Q: What is the target?

A: A bacterial protein containing a GAF domain.

Q: Here is its sequence: MRALIKISQSVSSSLSLKEVLQMIVENAVRTLGLKAASIRLLDEDRKTLQVKAAYGLSKAYLEKGPVVLEKSTIDRECLRCAIVSVKDIRKDKRLQYREKLIKEGIASLISLPLTVRGAAIGVIRVYTSVPYSFTDSEIDFLSALACQGAIAIENARLFEHIESEYKELAKDVWKWYDWGTHFPKI

And the starting minibinder: SLAATIKALLKINKLIVQLLNDVGAGVSPAILQRQLDDIDRRVNAVDAYHKQYVKDNPDLHKYKKLIKDLKDYIKENKKAVKQFAKLIPQL

Predicted starting complex, target first:
């Protein structure tokens, strides 16, 4: 069964979903010169958001665990496909765990939905160290990154589905990919 | 074939990831635009190919969900191209 394992590993070695999401959070921080960013995805029961990528956030902050949507007004609003901005975390009553944000050195944040086919599947959040209002240009940039994150997730899910439910088709795809030196007739 | 559609989309995904990396690396807008133009051509080509393939093969009941998912994925890539097209001139 070497061929199935090799085919799967060959595709994964191109770029994994984790690597793409990590690149997105790093681009958000480095391009805008801000403190941190994270991507969280809804679990299957749509009750919690799990961290999938982060940059500029401490291990201690990330260990607070998944976000429980029942307790997070900000994330529930964002998951209705809305961009949510908190200019000053000390003044926004929607925040439940303000003290953890303050300890991490965070003063403001913006959350954008990762949207696939009109439905939010996760959140990209960007954090600042001072109270901040994001410009339309910055929001446009972050929206482009959110779109790329959503596409990466959809691609990974589609591919996983193909491998699990369409094994003969997956073999055709990977035979092409492993070959690499020819363009087989379509 | 559906394999051909999938392979074209995998190539497009690699190119979009490379474009994203090059944005983060400060690559010039002129180079980014040429990369985006290539991606756009490929998205339009796979869109046309997939539509024709589905039309020519109406009895693919086993793949009904996959055919729709690939169509929807192509649409999302078209949206991504439009968003990058708005972003690049401002870099």
């Amino acid at each position: 069964m070497r061929a199935l394992i090799k085919i799967s590993q060959s595709v994964s070695s191109s770029l994994s979903l984790k690597e793409v999401l990590q690149m997105i959070v790093e681009n958000a921080v480095r391009t805008l010169g801000l403190k941190a960013a994270s991507i969280r995805l809804l679990d299957e029961d749509r009750k919690t958001l799990q961290v999938k990528a982060a940059y500029g956030l401490s291990k201690a902050y990330l260990e607070k665990g998944p976000v429980v949507l029942e307790k997070s007004t900000i994330d529930r609003e964002c998951l209705r496909c809305a961009i949510v901005s908190v200019k000053d975390i000390r003044k926004d009553k929607r925040l439940q765990y303000r003290e953890k944000l303050i300890k991490e050195g965070i003063a403001s944040l913006i959350s954008l939905p990762l949207t696939v086919r009109g439905a939010a599947i996760g959140v990209i959040r960007v954090y600042t160290s001072v109270p901040y209002s994001f410009t339309d240009s910055e929001i446009d940039f972050l929206s482009a990154l959110a779109c790329q994150g959503a596409i990466a997730i959809e691609n990974a899910r589609l591919f996983e589905h193909i491998e699990s439910e369409y094994k003969e088709l997956a073999k055709d795809v990977w035979k092409w990919y492993d070959w690499g030196t020819h363009f087989p007739k379509i | 074939s559906l394999a051909a559609t999938i392979k074209a989309l995998l190539k497009i995904n690699k190119l979009i990831v490379q474009l994203l990396n090059d944005v983060g690396a400060g690559v010039s807008p002129a180079i980014l635009q040429r990369q985006l133009d290539d991606i756009d051509r490929r998205v339009n080509a796979v869109d046309a190919y997939h539509k024709q393939y589905v039309k020519d093969n109406p009895d693919l009941h086993k793949y009904k969900k996959l055919i729709k998912d690939l169509k929807d994925y192509i649409k999302e890539n078209k949206k991504a191209v439009k968003q990058f097209a708005k972003l690049i001139p401002q870099l």

Where do they meet?

A: Binder helices 1 and 4 lie against a largely helical target surface, including Met23, Phe141, Gln148 and Ile162. All structures and binding effects here are computed, and none has been measured.

Q: Suppose the binder had tyrosine in place of Leu9. What would happen to binding?

A: Probably little change. Leu9 has no steady contact, whereas tyrosine hydrogen-bonds to target Asn155 and packs against Leu158. Binder Tyr73 and Phe84 lose contacts, perhaps offsetting that gain. The starting design remains the parent sequence.

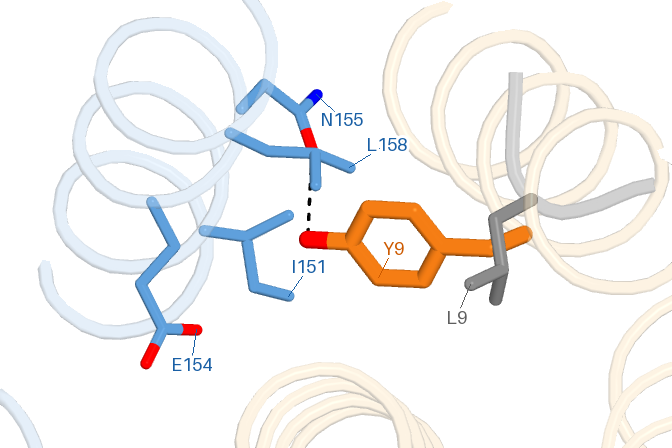
Tyrosine in place of Leu9 near target Asn155 and Leu158, with old side chains gray, new ones orange and target residues blue. The close-ups each come from a single predicted structure, whose polar contacts are dashed; the text goes by what most predictions agree on, which may be fewer bonds.

Q: Tell me what serine in place of Leu66, with glutamate in place of Asp72, does to affinity.

A: It lowers predicted affinity sharply, leaving no reliable pose. Leu66 packs against target Ile162 and Tyr166, and Asp72 forms a salt bridge with target Arg117. Glutamate keeps the charge while serine gives up hydrophobic bulk, making serine the likelier, though unproven, cause.

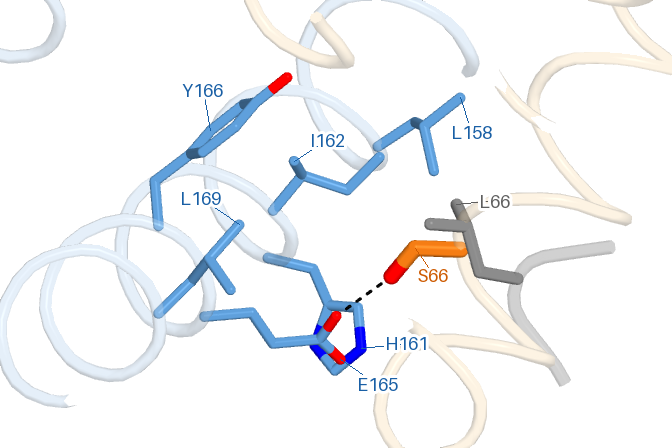
Serine in place of Leu66, near target Ile162 and Tyr166.

Q: Is asparagine in place of Ile6 expected to increase affinity?

A: No; a large decrease is expected. Ile6 rests against target Ile162, Leu169 and Val173, and the mutant has no dependable pose. A polar amide probably suits that greasy patch poorly.

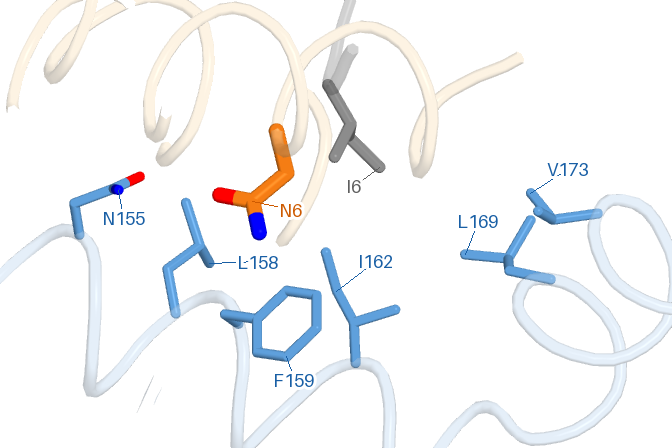
Asparagine in place of Ile6, near target Ile162, Leu169 and Val173.

Q: Does a mutant with threonine in place of Asn13, glutamate of Lys14, phenylalanine of Tyr49 and aspartate of Leu87 bind less well?

A: Yes, far less well in the prediction, and its placement is uncertain. In the parent, Asn13 grazes target Asn155, Lys14 makes no lasting contact, Tyr49 touches target Ile186 and Leu87 meets target Phe141. A charge beside that phenylalanine could be costly, but no mutation is isolated.

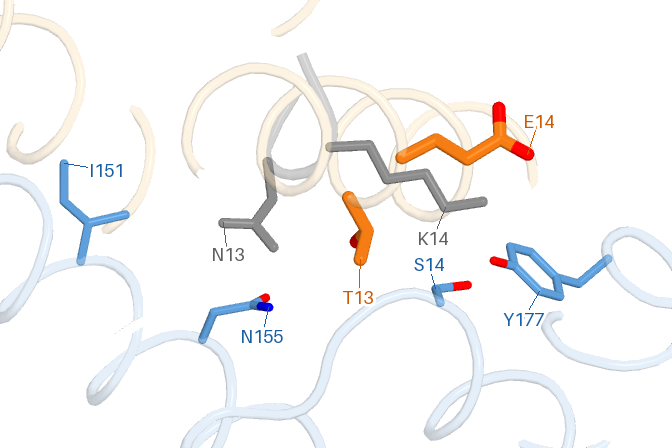
Threonine in place of Asn13 and glutamate in place of Lys14, overlaid on the parent's pose near target Asn155 and Tyr177.

Q: Suppose we put arginine in place of Leu10 and serine in place of Ile16. What happens?

A: Binding would likely improve greatly. Leu10 only brushes target Val173, while arginine packs against target Phe159; its long chain and flat charged tip can suit aromatic rings. Serine keeps little of Ile16's contact with target Gln148, and binder Gln90 gains a hydrogen bond to target Asp140. The mutations share the credit, and this becomes the parent sequence.

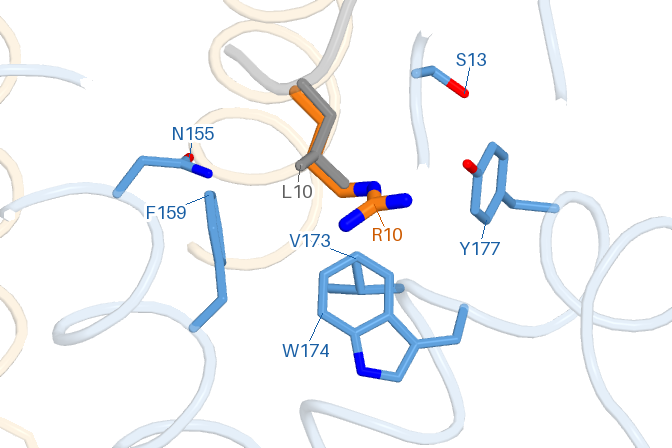
Arginine in place of Leu10, near target Phe159 and Val173.

Q: What does tyrosine in place of Asn77 do to affinity?

A: It lowers it, by prediction. Tyrosine turns a glancing contact with target Ile151 into real packing, so the contacts don't explain the loss. The parent keeps Asn77.

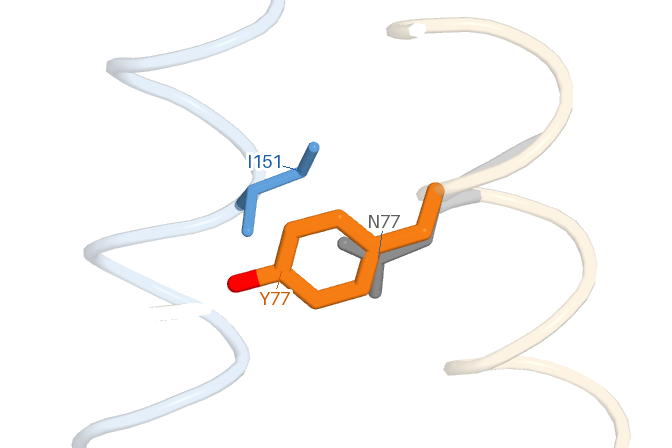
Tyrosine in place of Asn77, beside target Ile151.

Q: Is glutamine in place of Leu91 expected to increase affinity?

A: Yes, an increase is expected. Neither residue steadily touches the target, so the effect seems indirect. Binder Ser16 gains a backbone hydrogen bond with target Gln148 and binder Ala80 meets target Ile151, though other contacts disappear. This mutant becomes the parent sequence.

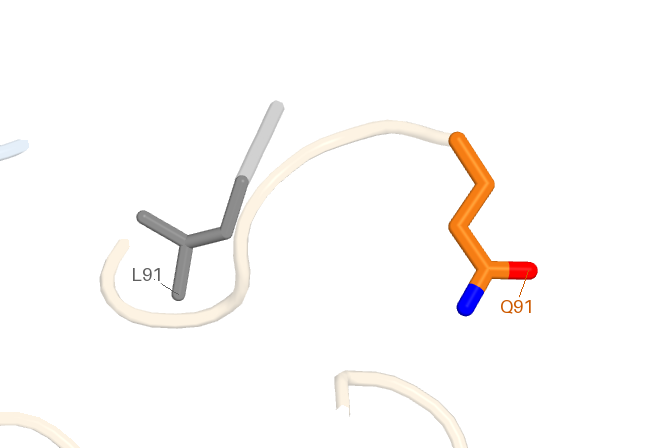
Glutamine in place of Leu91, with the old binder overlaid on the new pose and no target residue close enough to show.

Q: Does combining tyrosine in place of Leu9, methionine of Asn21, methionine of Gln83 and alanine of Pro89 reduce binding?

A: No, it increases predicted binding. Gln83 packs against target Cys147, and the flexible, nonpolar methionine also covers Ser143 and Ala144. Binder Tyr9 and Met21 merely skim the target, Met21 giving up the packing on target Met23, and position 89 stays clear. The pose shifts, with binder Ile6 leaving target Val173 for Leu158 and a backbone hydrogen bond to Asn155. Met83 plausibly helps, but no mutation can be singled out. All four enter the parent sequence.

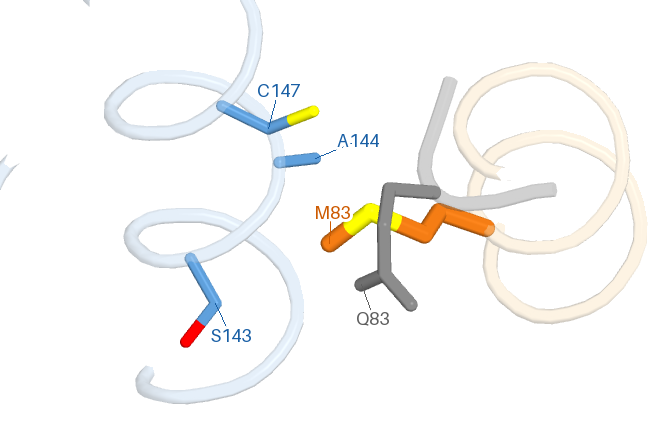
Methionine in place of Gln83, near target Ser143, Ala144 and Cys147.

Q: Suppose alanine were introduced in place of Leu2, methionine of Ile6, glutamate of Tyr63 and alanine of Lys86. How would binding respond?

A: It would probably weaken greatly. Ala2 still reaches target Ile162, but Met6 lacks Ile6's contact with target Phe159 and backbone hydrogen bond to Asn155. Tyr63's packing on target Glu165 goes, as does Lys86's salt bridge with target Asp140. Any of these losses could contribute.

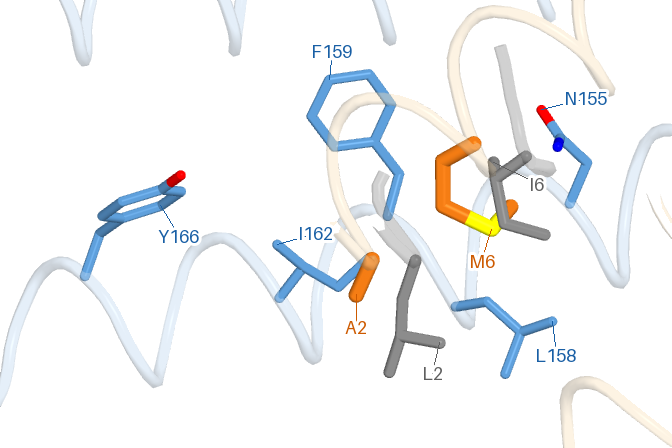
Methionine in place of Ile6 and alanine in place of Leu2, near target Phe159 and Ile162.

Q: Tell me the effect of lysine in place of Ala3, aspartate of Asn13, isoleucine of Val23 and leucine of Met83.

A: Modelled affinity falls steeply. Asn13 hydrogen-bonds to the side chain and backbone of target Gln148; aspartate, lacking the amide's donor, turns to target Asn155 instead. Leu83 loses target Ser143, Ile23 keeps target Phe141, and Lys3 makes no stable contact. The pose moves, and losing the Gln148 bonds is one plausible cause.

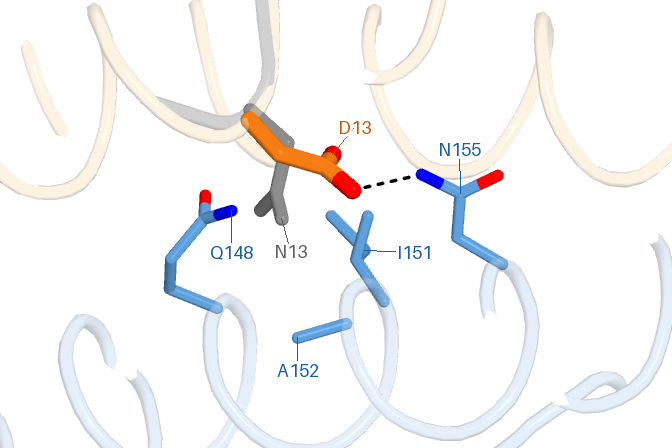
Aspartate in place of Asn13 near target Gln148 and Asn155, with the old binder overlaid on the new pose.

Q: Should affinity rise with glutamine in place of Ser16, phenylalanine of Leu20, methionine of Glu76 and tyrosine of Met83?

A: No; a large decrease is expected. Leu20 nestles against target Phe141, Ala144 and Leu145, whereas phenylalanine keeps Leu145 and moves toward Met23 and Ile24. Gln16 loses target Gln148, Met76 adds packing around target Ile151, and Tyr83 retains methionine's partners. The added bulk may be what displaces the binder.

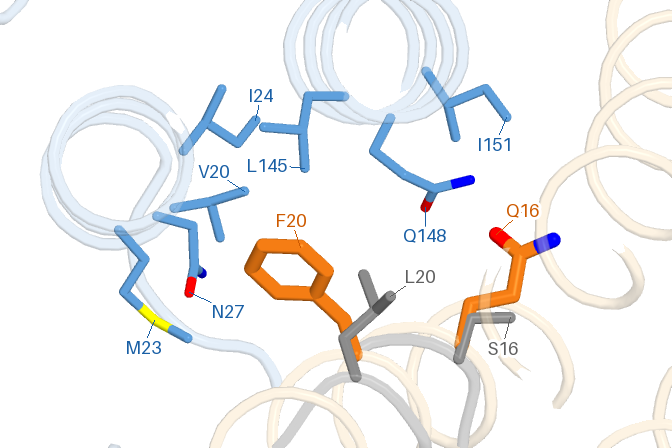
Phenylalanine in place of Leu20 and glutamine in place of Ser16 near target Met23, Leu145 and Gln148, with the old binder overlaid on the new pose.

Q: Is binding reduced by histidine in place of Tyr9, lysine of Arg10, phenylalanine of Tyr53 and glutamine of Asp69?

A: Yes, the predicted reduction is large. Neutral glutamine packs on target Leu158 but forfeits Asp69's salt bridges with target Arg117 and Arg157. Lysine loses Arg10's hydrogen bond to target Asn155, and His9 makes no steady contact. Phe53 finds target Trp176 as the pose shifts. The lost polar links may matter most, though their effects can't be separated.

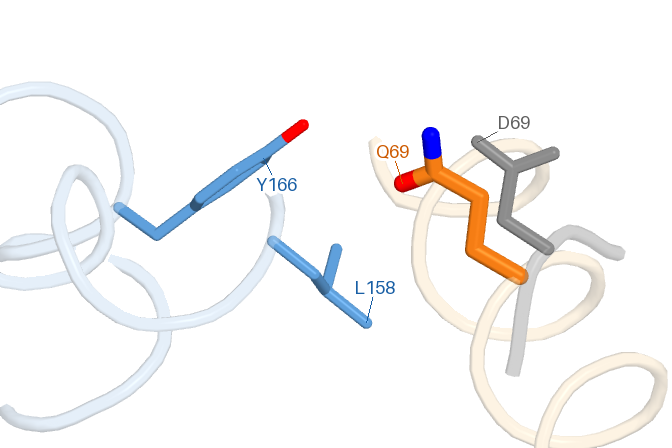
Glutamine in place of Asp69 near target Leu158 and Tyr166, with the old binder overlaid on the new pose.

Q: Suppose the binder had asparagine in place of Leu20 and aspartate in place of Leu70. What then?

A: Binding would likely be much weaker. Asn20 hydrogen-bonds to target Asn27 but loses Phe141 and Ala144, while Asp70 retains little of leucine's packing on target Leu158. The pose changes too. New hydrogen bonds apparently fail to repay the lost hydrophobic contact.

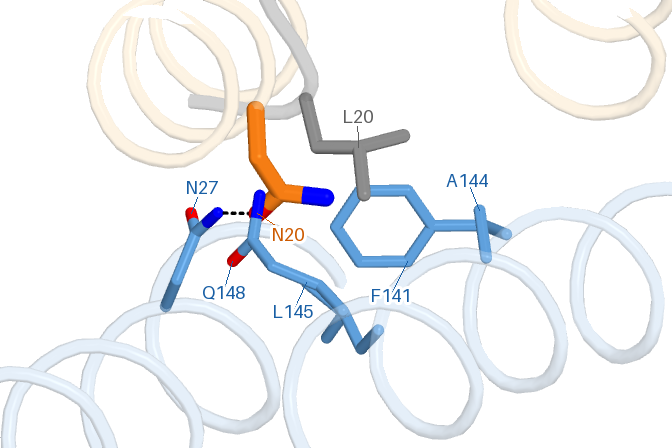
Asparagine in place of Leu20, near target Asn27, Phe141 and Ala144.

Q: Tell me what asparagine in place of Ala3 does to affinity.

A: It lowers the computed affinity. Alanine lightly touches target Ile162, and asparagine just grazes Phe159 and Phe183. Binder Lys7, Lys14 and Val17 lose packing while others gain some, so the contacts give no clear reason.

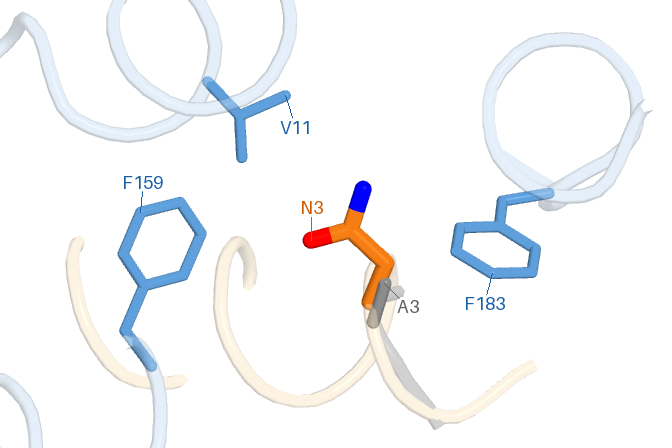
Asparagine in place of Ala3 near target Phe159 and Phe183, with the old binder overlaid on the new pose.

Q: Is serine in place of Ile6 expected to increase affinity?

A: No; a steep drop is expected. Ile6 packs against target Leu158, Phe159 and Ile162, and serine keeps only Phe159. The pose shifts, and binder Arg10 loses its hydrogen bond to target Asn155. As with asparagine earlier, a polar side chain seems a poor substitute here.

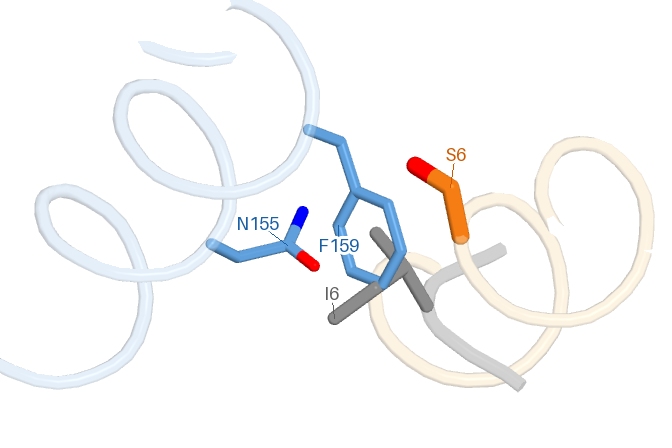
Serine in place of Ile6 near target Asn155 and Phe159, with the old binder overlaid on the new pose.

Q: Which design comes out best?

A: The current parent sequence, with Tyr9, Arg10, Ser16, Met21, Met83, Ala89 and Gln91. It is predicted to bind far better than the starting design, with a confidently modelled interface.

Its sequence is: SLAATIKAYRKINKLSVQLLMDVGAGVSPAILQRQLDDIDRRVNAVDAYHKQYVKDNPDLHKYKKLIKDLKDYIKENKKAVKMFAKLIAQQ

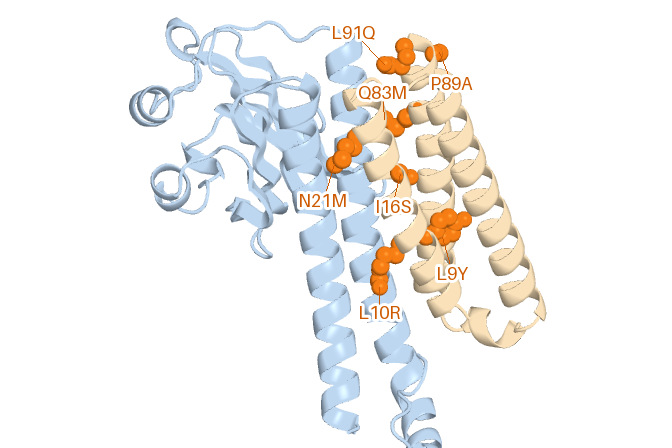
The final complex, with the target pale blue, the binder pale orange and side chains that differ from the start as orange spheres.

Q: What does this target want from a binder?

A: The predictions favor hydrophobic side chains in two areas. Binder Ile6, Leu66 and Leu70 cover the patch around target Leu158 and Ile162, while binder Leu20, Met83 and Leu87 cover the one around target Phe141 and Ala144.

Between and around them, the models favor matched polar partners: binder Asn13 with target Gln148, Arg10 with target Asn155, Asp69 with target Arg117 and Arg157, and Lys86 with target Asp140. Ile6 has the clearest support, since most of the others change only in groups.

The predictions argue against polar or charged replacements in the hydrophobic areas, asparagine at binder position 3 and tyrosine at 77. Extra contacts alone do not ensure better predicted binding.